User: The target is an STI1 domain-containing protein from unclassified Candidatus Omnitrophota.
Target sequence: MFGPMKDVMSQFQMVQRLMHNENFKAFIAHPKVQALFHDPEFKEVAKTKDFSKIMAHPKFANLTRDPEVASLMAKINPQDLMGK
Starting binder: SSGSSLSESLIEALLFIPLFGLLFIIFHLENNKEPSEKFKEAFREFKSSFEKIFEEFEDEEGIKEMKKNFDKLMNRIEAEIDFKIYLSELRKKQ

Predicted structure:
């Protein structure tokens, strides 16, 4: 019934680490990021639960090209998000 | 047993949290022509962590299909990382 319980708790620790990172929190709080994830058109695409379709959506792709958002993303070390 | 008890907001969190993580991975992959082995290991940890989370909830409606699409995207990103590392190694031989 239970798999490796330490592995499951480790996955939740990964999520907690992401949500605790100050640069990640600043990115999430950015008005343009918030506007995307509350946009009715984008939320309709998100209902597909298809990561490839969501990532291909123009409003998602344009977010990564915004200078303010790109500056925030550049401050985040990918290893900090994933255990480094 | 948890299928009918899983709230819509939890399902949305299971989508948006890894989506946010993917924004960072893709941003750094697109802006780094020579990703390190440490970057690849970080990506593998991200992939493995969310695959296990989705597997934990796979009995919930829609999560099995979400995991399937996630796995497809993870394989494509991993191939891109491997390709960029390969190209970087070729440049070192020139």
């Amino acid at each position: 019934m239970f798999g490796p319980m330490k592995d499951v708790m480790s996955q939740f620790q990964m999520v907690q680490r992401l949500m605790h990172n100050e640069n990640f929190k600043a990115f999430i709080a950015h008005p343009k990021v918030q506007a995307l994830f509350h946009d009715p058109e984008f939320k309709e695409v998100a209902k597909t639960k298809d990561f490839s379709k969501i990532m291909a959506h123009p409003k998602f792709a344009n977010l990564t090209r915004d200078p303010e958002v790109a500056s925030l993303m550049a401050k985040i070390n990918p290893q900090d998000l994933m255990g480094k | 047993s948890s299928g009918s008890s899983l709230s819509e907001s939890l399902i949305e969190a299971l989508l948006f949290i890894p989506l946010f993580g993917l924004l960072f991975i893709i941003f750094h992959l697109e802006n780094n022509k020579e990703p390190s082995e440490k970057f690849k290991e970080a990506f593998r940890e991200f992939k493995s962590s969310f695959e296990k989370i989705f597997e934990e909830f796979e009995d919930e409606e829609g999560i099995k299909e979400m995991k399937k699409n996630f796995d497809k995207l993870m394989n494509r990103i991993e191939a891109e990382i491997d390709f960029k590392i390969y190209l970087s190694e070729l440049r070192k031989k020139q």

Model: All structures and outcomes here are computed, not measured, with each design judged at its predicted interface.

User: What do S49L, K52N and N69K do to the binder?

Model: The design ranks far worse, with no reliable placement on the target. In the starting design, our reference, binder Ser49 touches target Met14, Asn69 touches target Asp50, and Lys52 has no consistent partner. The three effects can't be separated.

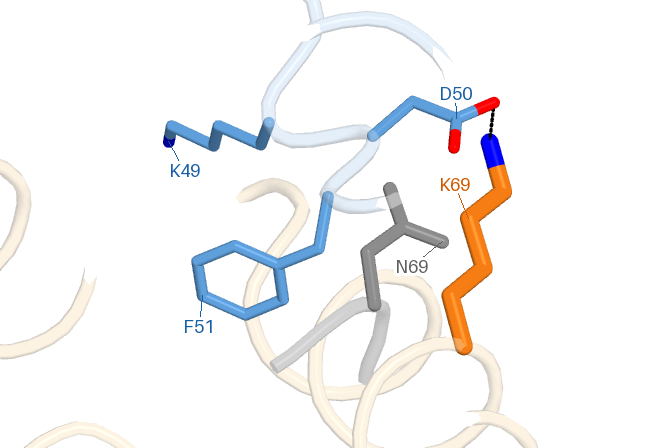
N69K near target Lys49, Asp50 and Phe51, with the old side chain gray, the new one orange and target residues blue. The close-ups each come from a single predicted structure, whose polar contacts are dashed; the text follows the consensus of the predictions, so the two can differ.

User: What about L15E, S36A, E45P and L73Y?

Model: Predicted affinity falls sharply, and the binding arrangement becomes uncertain. Binder Leu15, in helix 1, normally nestles against target Ala46, Phe51 and Ile54, where a charge would be costly to bury. Proline could also disrupt helix 2. Both are suspects, but neither is isolated.

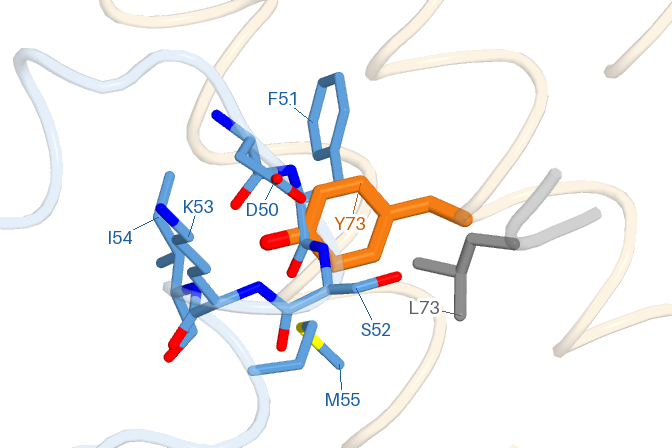
L73Y, overlaid on the earlier pose, near target Phe51, Ser52 and Met55.

User: And L19W?

Model: This is predicted to be strongly deleterious, leaving no dependable model of the complex. Binder Leu19 sits among target Phe51, Ile54, Met55 and Phe60. Tryptophan is hydrophobic too, so its bulk and shape are the likely problem.

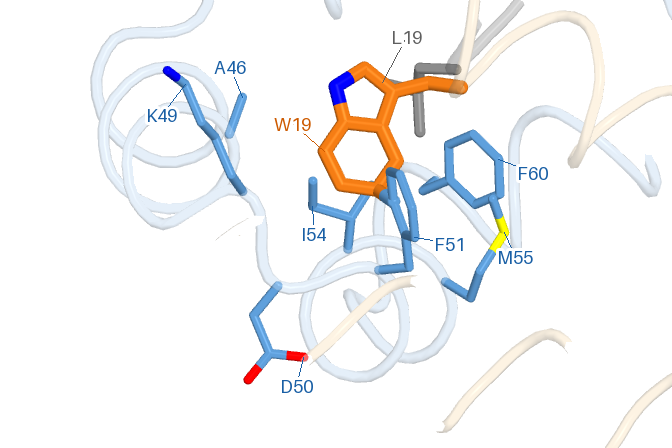
L19W among target Phe51, Ile54, Met55 and Phe60.

User: How does A42L fare?

Model: It is predicted to be neutral, so the reference stays. In helix 2, binder Ala42 touches target Met82, and leucine also reaches Pro78 and Leu81. However, binder Leu19 loses target Met55 and His28 loses its hydrogen bond to target Ile76, perhaps canceling the gain.

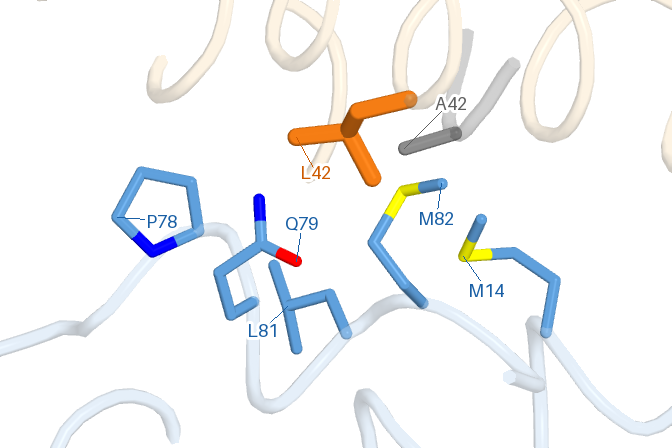
A42L beside target Pro78, Leu81 and Met82.

User: What does L73Y do alone?

Model: The modelled interaction gets stronger, making this the new reference. In helix 3, binder Leu73 meets only target Phe51, while tyrosine extends to Ser52 and Met55. A broad ring probably covers this patch better. The result also points to the other mutations in step 2 as the cause of that drop.

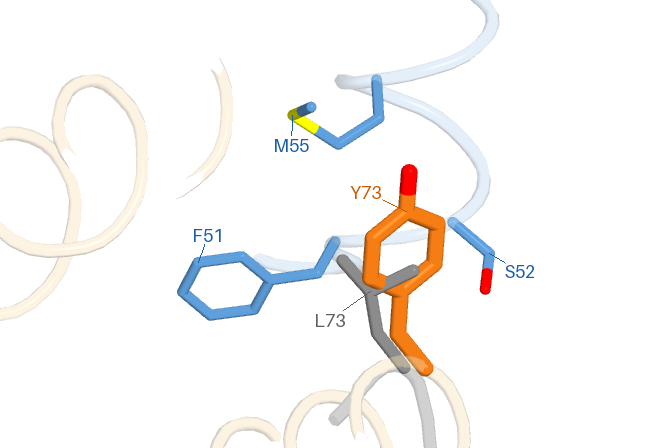
L73Y beside target Phe51, Ser52 and Met55.

User: What follows from L23A, S49G and G62E?

Model: The design ranks better, and all three carry forward. Binder Gly62 only brushes target Lys49, whereas glutamate forms a salt bridge with it. Shortening binder Leu23 keeps target Phe60, trading Thr64 and Met73 for Phe27. Binder position 49 remains marginal. The charge pair is an appealing explanation, but the credit belongs to the set.

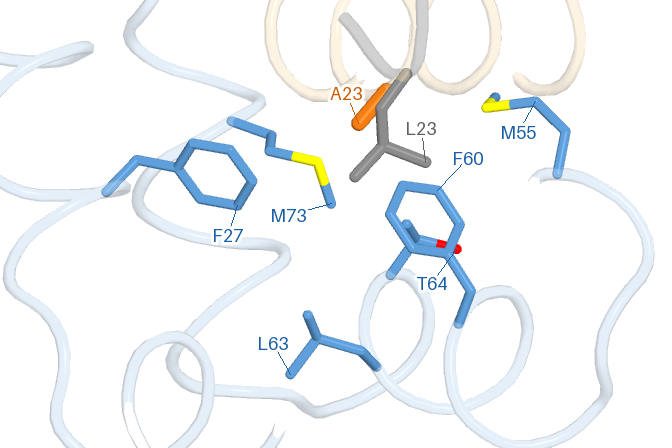
L23A near target Phe27, Phe60, Thr64 and Met73.

User: How about L15M, F54L, E62R and F70M?

Model: This variant is predicted to bind far worse, with no trustworthy docking arrangement. Binder Leu15, Phe54 and Phe70 all contact target Phe51 in the reference, so much of its surrounding surface changes at once. Arginine also puts a positive charge where glutamate pairs with target Lys49. Either could contribute.

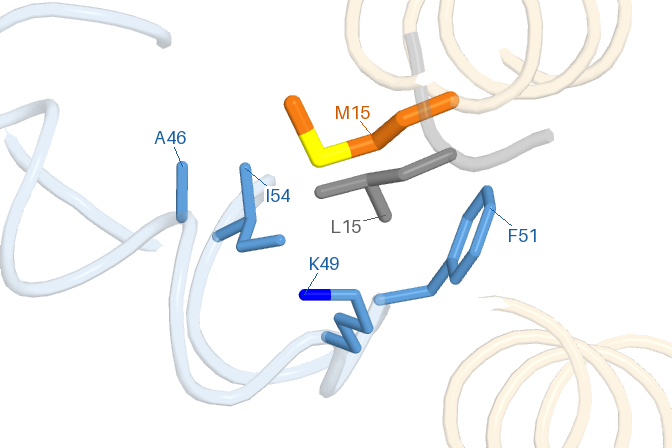
L15M near target Ala46, Lys49, Phe51 and Ile54.

User: And H28F, E45L and E56M?

Model: The modelled interaction gets much weaker. Binder His28 hydrogen-bonds to the backbone of target Met73 and Ile76, which phenylalanine's ring cannot do. Binder Leu45 reaches target Gln11 and Met14 but gives up the salt bridge to Arg17, and binder position 56 loses target Phe12. Losing the polar anchors plausibly matters, though no single cause is established.

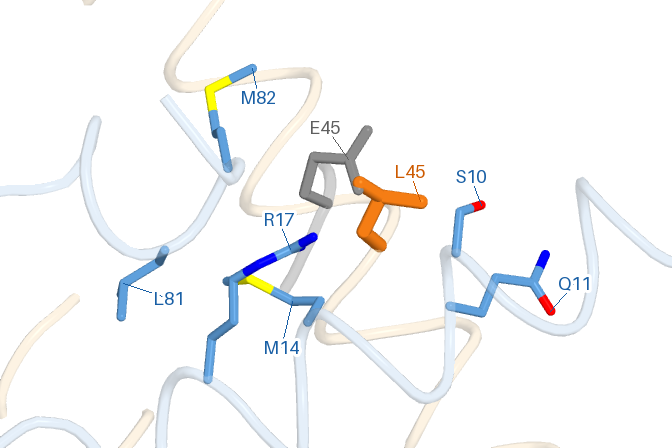
E45L near target Gln11, Met14, Arg17 and Met82.

User: What happens with L15K, F20A and L22S?

Model: Predicted affinity drops steeply. Binder Lys15 holds none of leucine's contacts. Binder Ala20 keeps target Phe24 and Phe27 but no longer reaches Ile28, Val33, Phe37 or Phe60, while binder Ser22 loses target Phe51. Together they strip hydrophobic surface from helix 1, the likely reason for the decline.

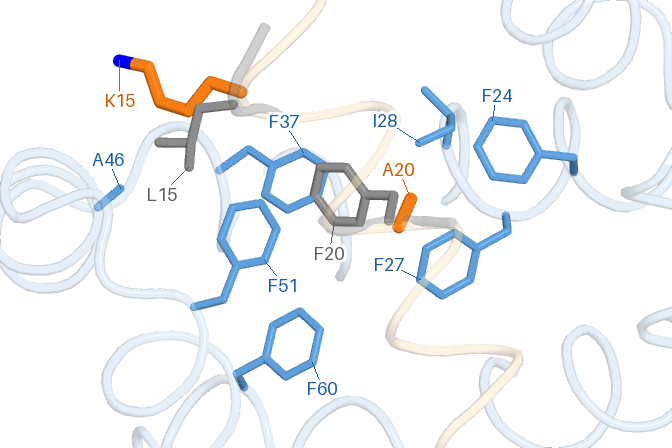
F20A and L15K near target Phe24, Phe27, Phe37, Ala46 and Phe51.

User: What about K38E?

Model: It ranks worse. Binder Lys38, in helix 2, lies along target Gln79, while glutamate leaves it and only grazes Met82. Lysine's longer side chain may reach better. Its partner is uncharged, so the contacts don't establish a charge effect.

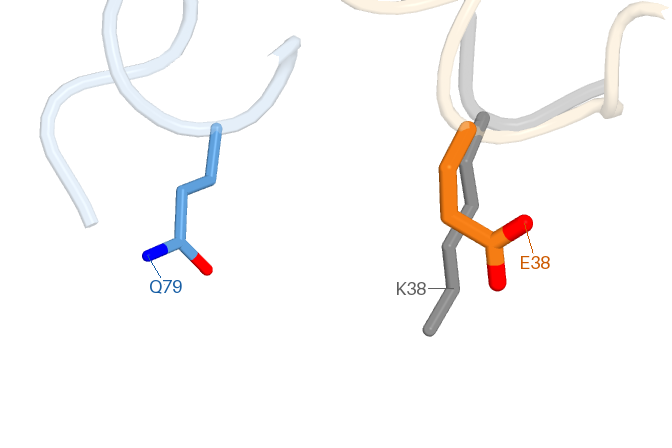
K38E beside target Gln79.

User: How do I17V, F24I, I25F and P35I fare?

Model: Predicted affinity rises, and this becomes the reference. Binder Ile24 gives up target Leu18 and Pro78 but gains Phe27, while binder Phe25 trades target Leu81 for Pro78 and Met82. Binder position 17 switches from target Phe2 to Met5, and loop position 35 still has no lasting contact. Moving the ring along by one residue may improve the fit, but that change isn't isolated.

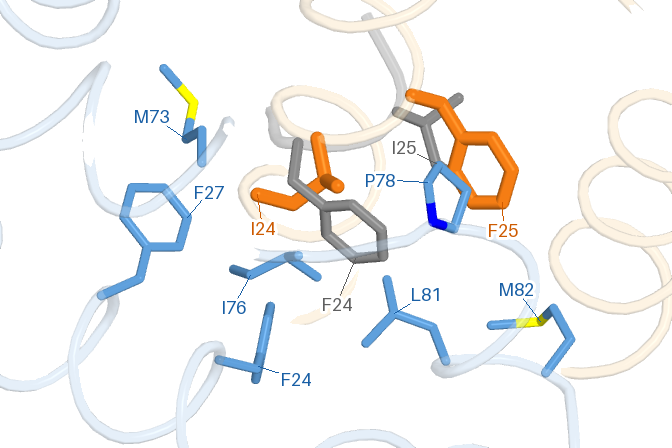
F24I and I25F near target Phe27, Met73, Ile76, Pro78, Leu81 and Met82.

User: And L10I, F20W and F39Q?

Model: The variant is predicted to bind worse. Binder Ile10 loses leucine's contacts with target Pro4, Val8 and Met9. Binder Trp20 keeps most of its pocket but misses target Phe60, and binder Gln39 leaves target Pro78, just skimming Gln79. Each sheds hydrophobic contact, so the cost may be shared.

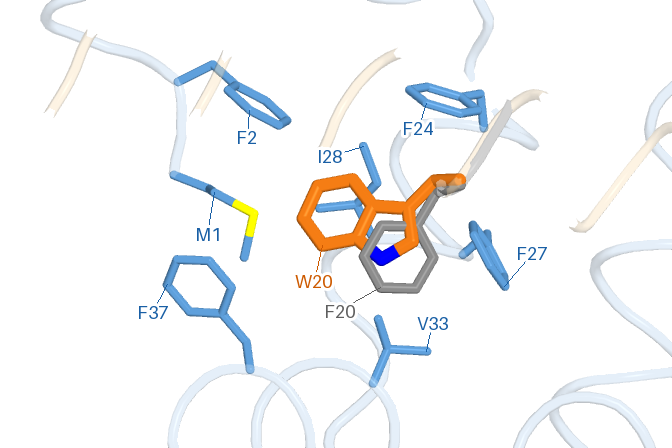
F20W among target Phe24, Phe27, Ile28, Val33 and Phe37.

User: What do H28Q, I53R and N69F do?

Model: They are predicted to be highly deleterious, and the binder has no convincing position on the target. In the reference, binder His28 and Asn69 both hydrogen-bond to the target backbone, the latter at Lys49, and binder Ile53 rests against target Phe12. Glutamine may not reproduce histidine's geometry, phenylalanine cannot replace asparagine's bond, and arginine brings charge to a hydrophobic contact. Their shares are unknown.

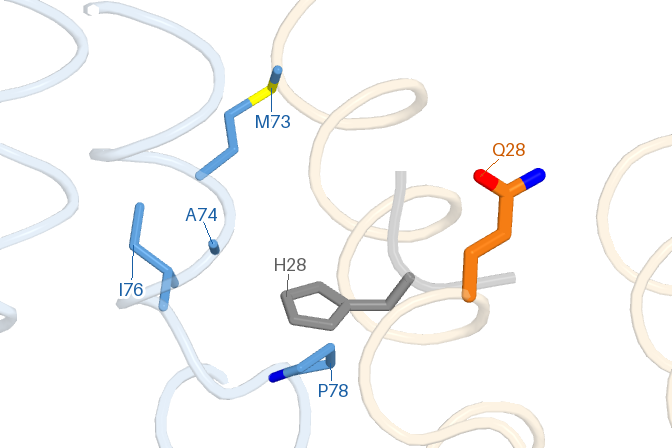
H28Q, overlaid on the earlier pose, near target Met73, Ala74, Ile76 and Pro78.

User: How about S9E, L22S and Y73F?

Model: The ranking is essentially unchanged, and the reference stays. Binder Phe73 keeps target Phe51, Ser52 and Met55, suggesting the ring matters more than the hydroxyl. Binder Glu9 loses target Pro4, and binder Ser22 retains only a faint touch on target Met55. That tolerance makes L15K and F20A the stronger suspects in step 9.

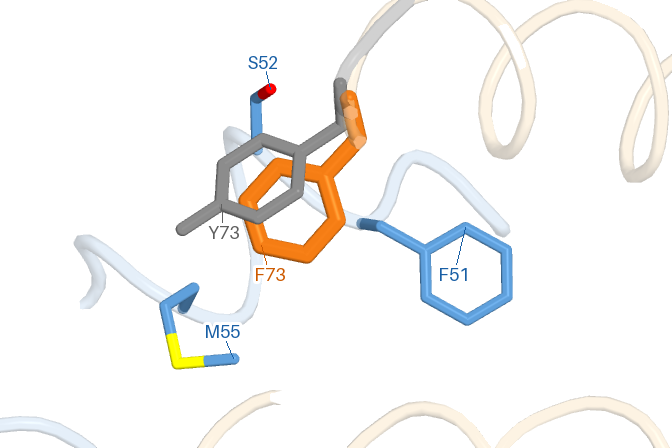
Y73F beside target Phe51, Ser52 and Met55.

User: What comes of E12I, F16L, F46D and F50R?

Model: The design ranks much worse, and no credible complex emerges. In the reference, binder Phe16 contacts target Phe37, Phe42 and Ala46; Phe46 meets target Met82; and Phe50 meets target Met14 and Leu18. Binder Glu12 hardly participates. Removing three rings and replacing two with charges probably spoils this oily surface, and could disturb the binder's fold.

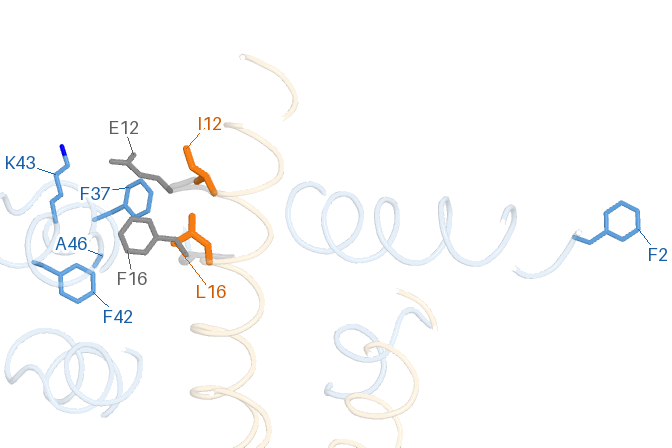
F16L and E12I near target Phe37, Phe42, Lys43 and Ala46.

User: And M66L?

Model: Predicted affinity holds about level, so the mutation isn't kept. At binder position 66 in helix 3, leucine retains methionine's contacts with target Lys49 and Phe51, though binder Pro18 loses target Phe51. Either flexible or branched hydrophobic side chains seem to fit here.

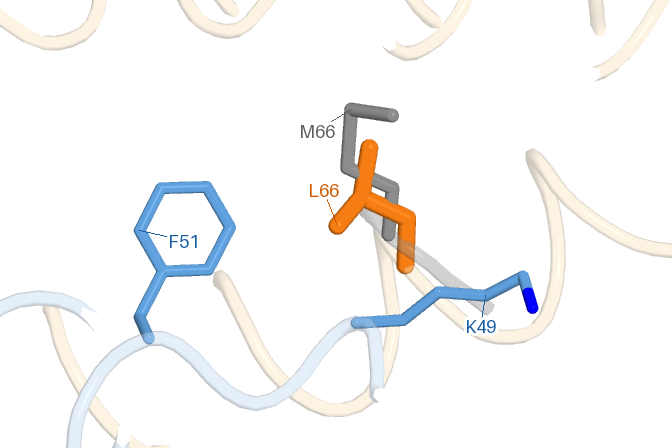
M66L beside target Lys49 and Phe51.

User: Which design is best overall?

Model: The design from step 11, which ranks far better than the start and has a confidently predicted interface. It carries I17V, L23A, F24I, I25F, P35I, S49G, G62E and L73Y.
Final binder: SSGSSLSESLIEALLFVPLFGLAIFIFHLENNKEISEKFKEAFREFKSGFEKIFEEFEDEEEIKEMKKNFDKYMNRIEAEIDFKIYLSELRKKQ

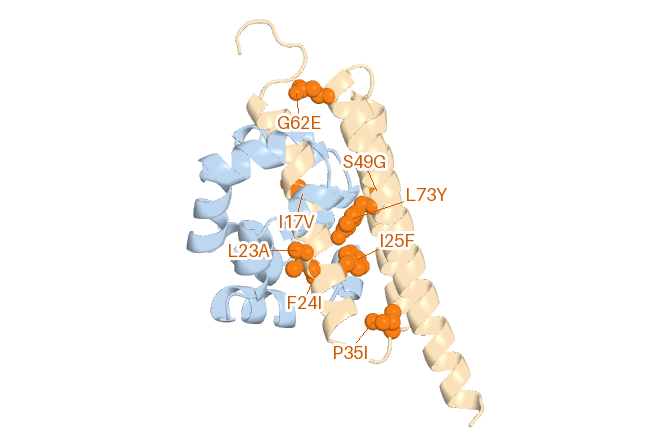
The final complex, with the target pale blue, the binder pale orange and side chains that differ from the start as orange spheres.

User: What does this target want from a binder?

Model: The predictions favor a closely fitted hydrophobic face centered on helix 1. That means leucines at binder positions 15 and 19 against target Phe51 and Ile54, and phenylalanines at 16 and 20 around target Phe37. Binder Ile24 and Phe25 cover the stretch from target Met73 to Met82, with Phe46 and Phe50 supplying further hydrophobic contact from helix 2. Binder position 73 favors an aromatic ring over target Phe51, Ser52 and Met55.

Around that face, they favor keeping binder His28 and Asn69 for backbone hydrogen bonds, Glu45 and Glu62 for salt bridges to target Arg17 and Lys49, and Lys38 beside target Gln79. Binder positions 22, 42 and 66 look more forgiving.

Much of this comes from grouped mutations; the clearest individual evidence is for the ring at 73 and against tryptophan at 19 or glutamate at 38. More broadly, the predictions argue against putting charges into the hydrophobic face, shrinking its central rings or trading polar anchors for oily side chains.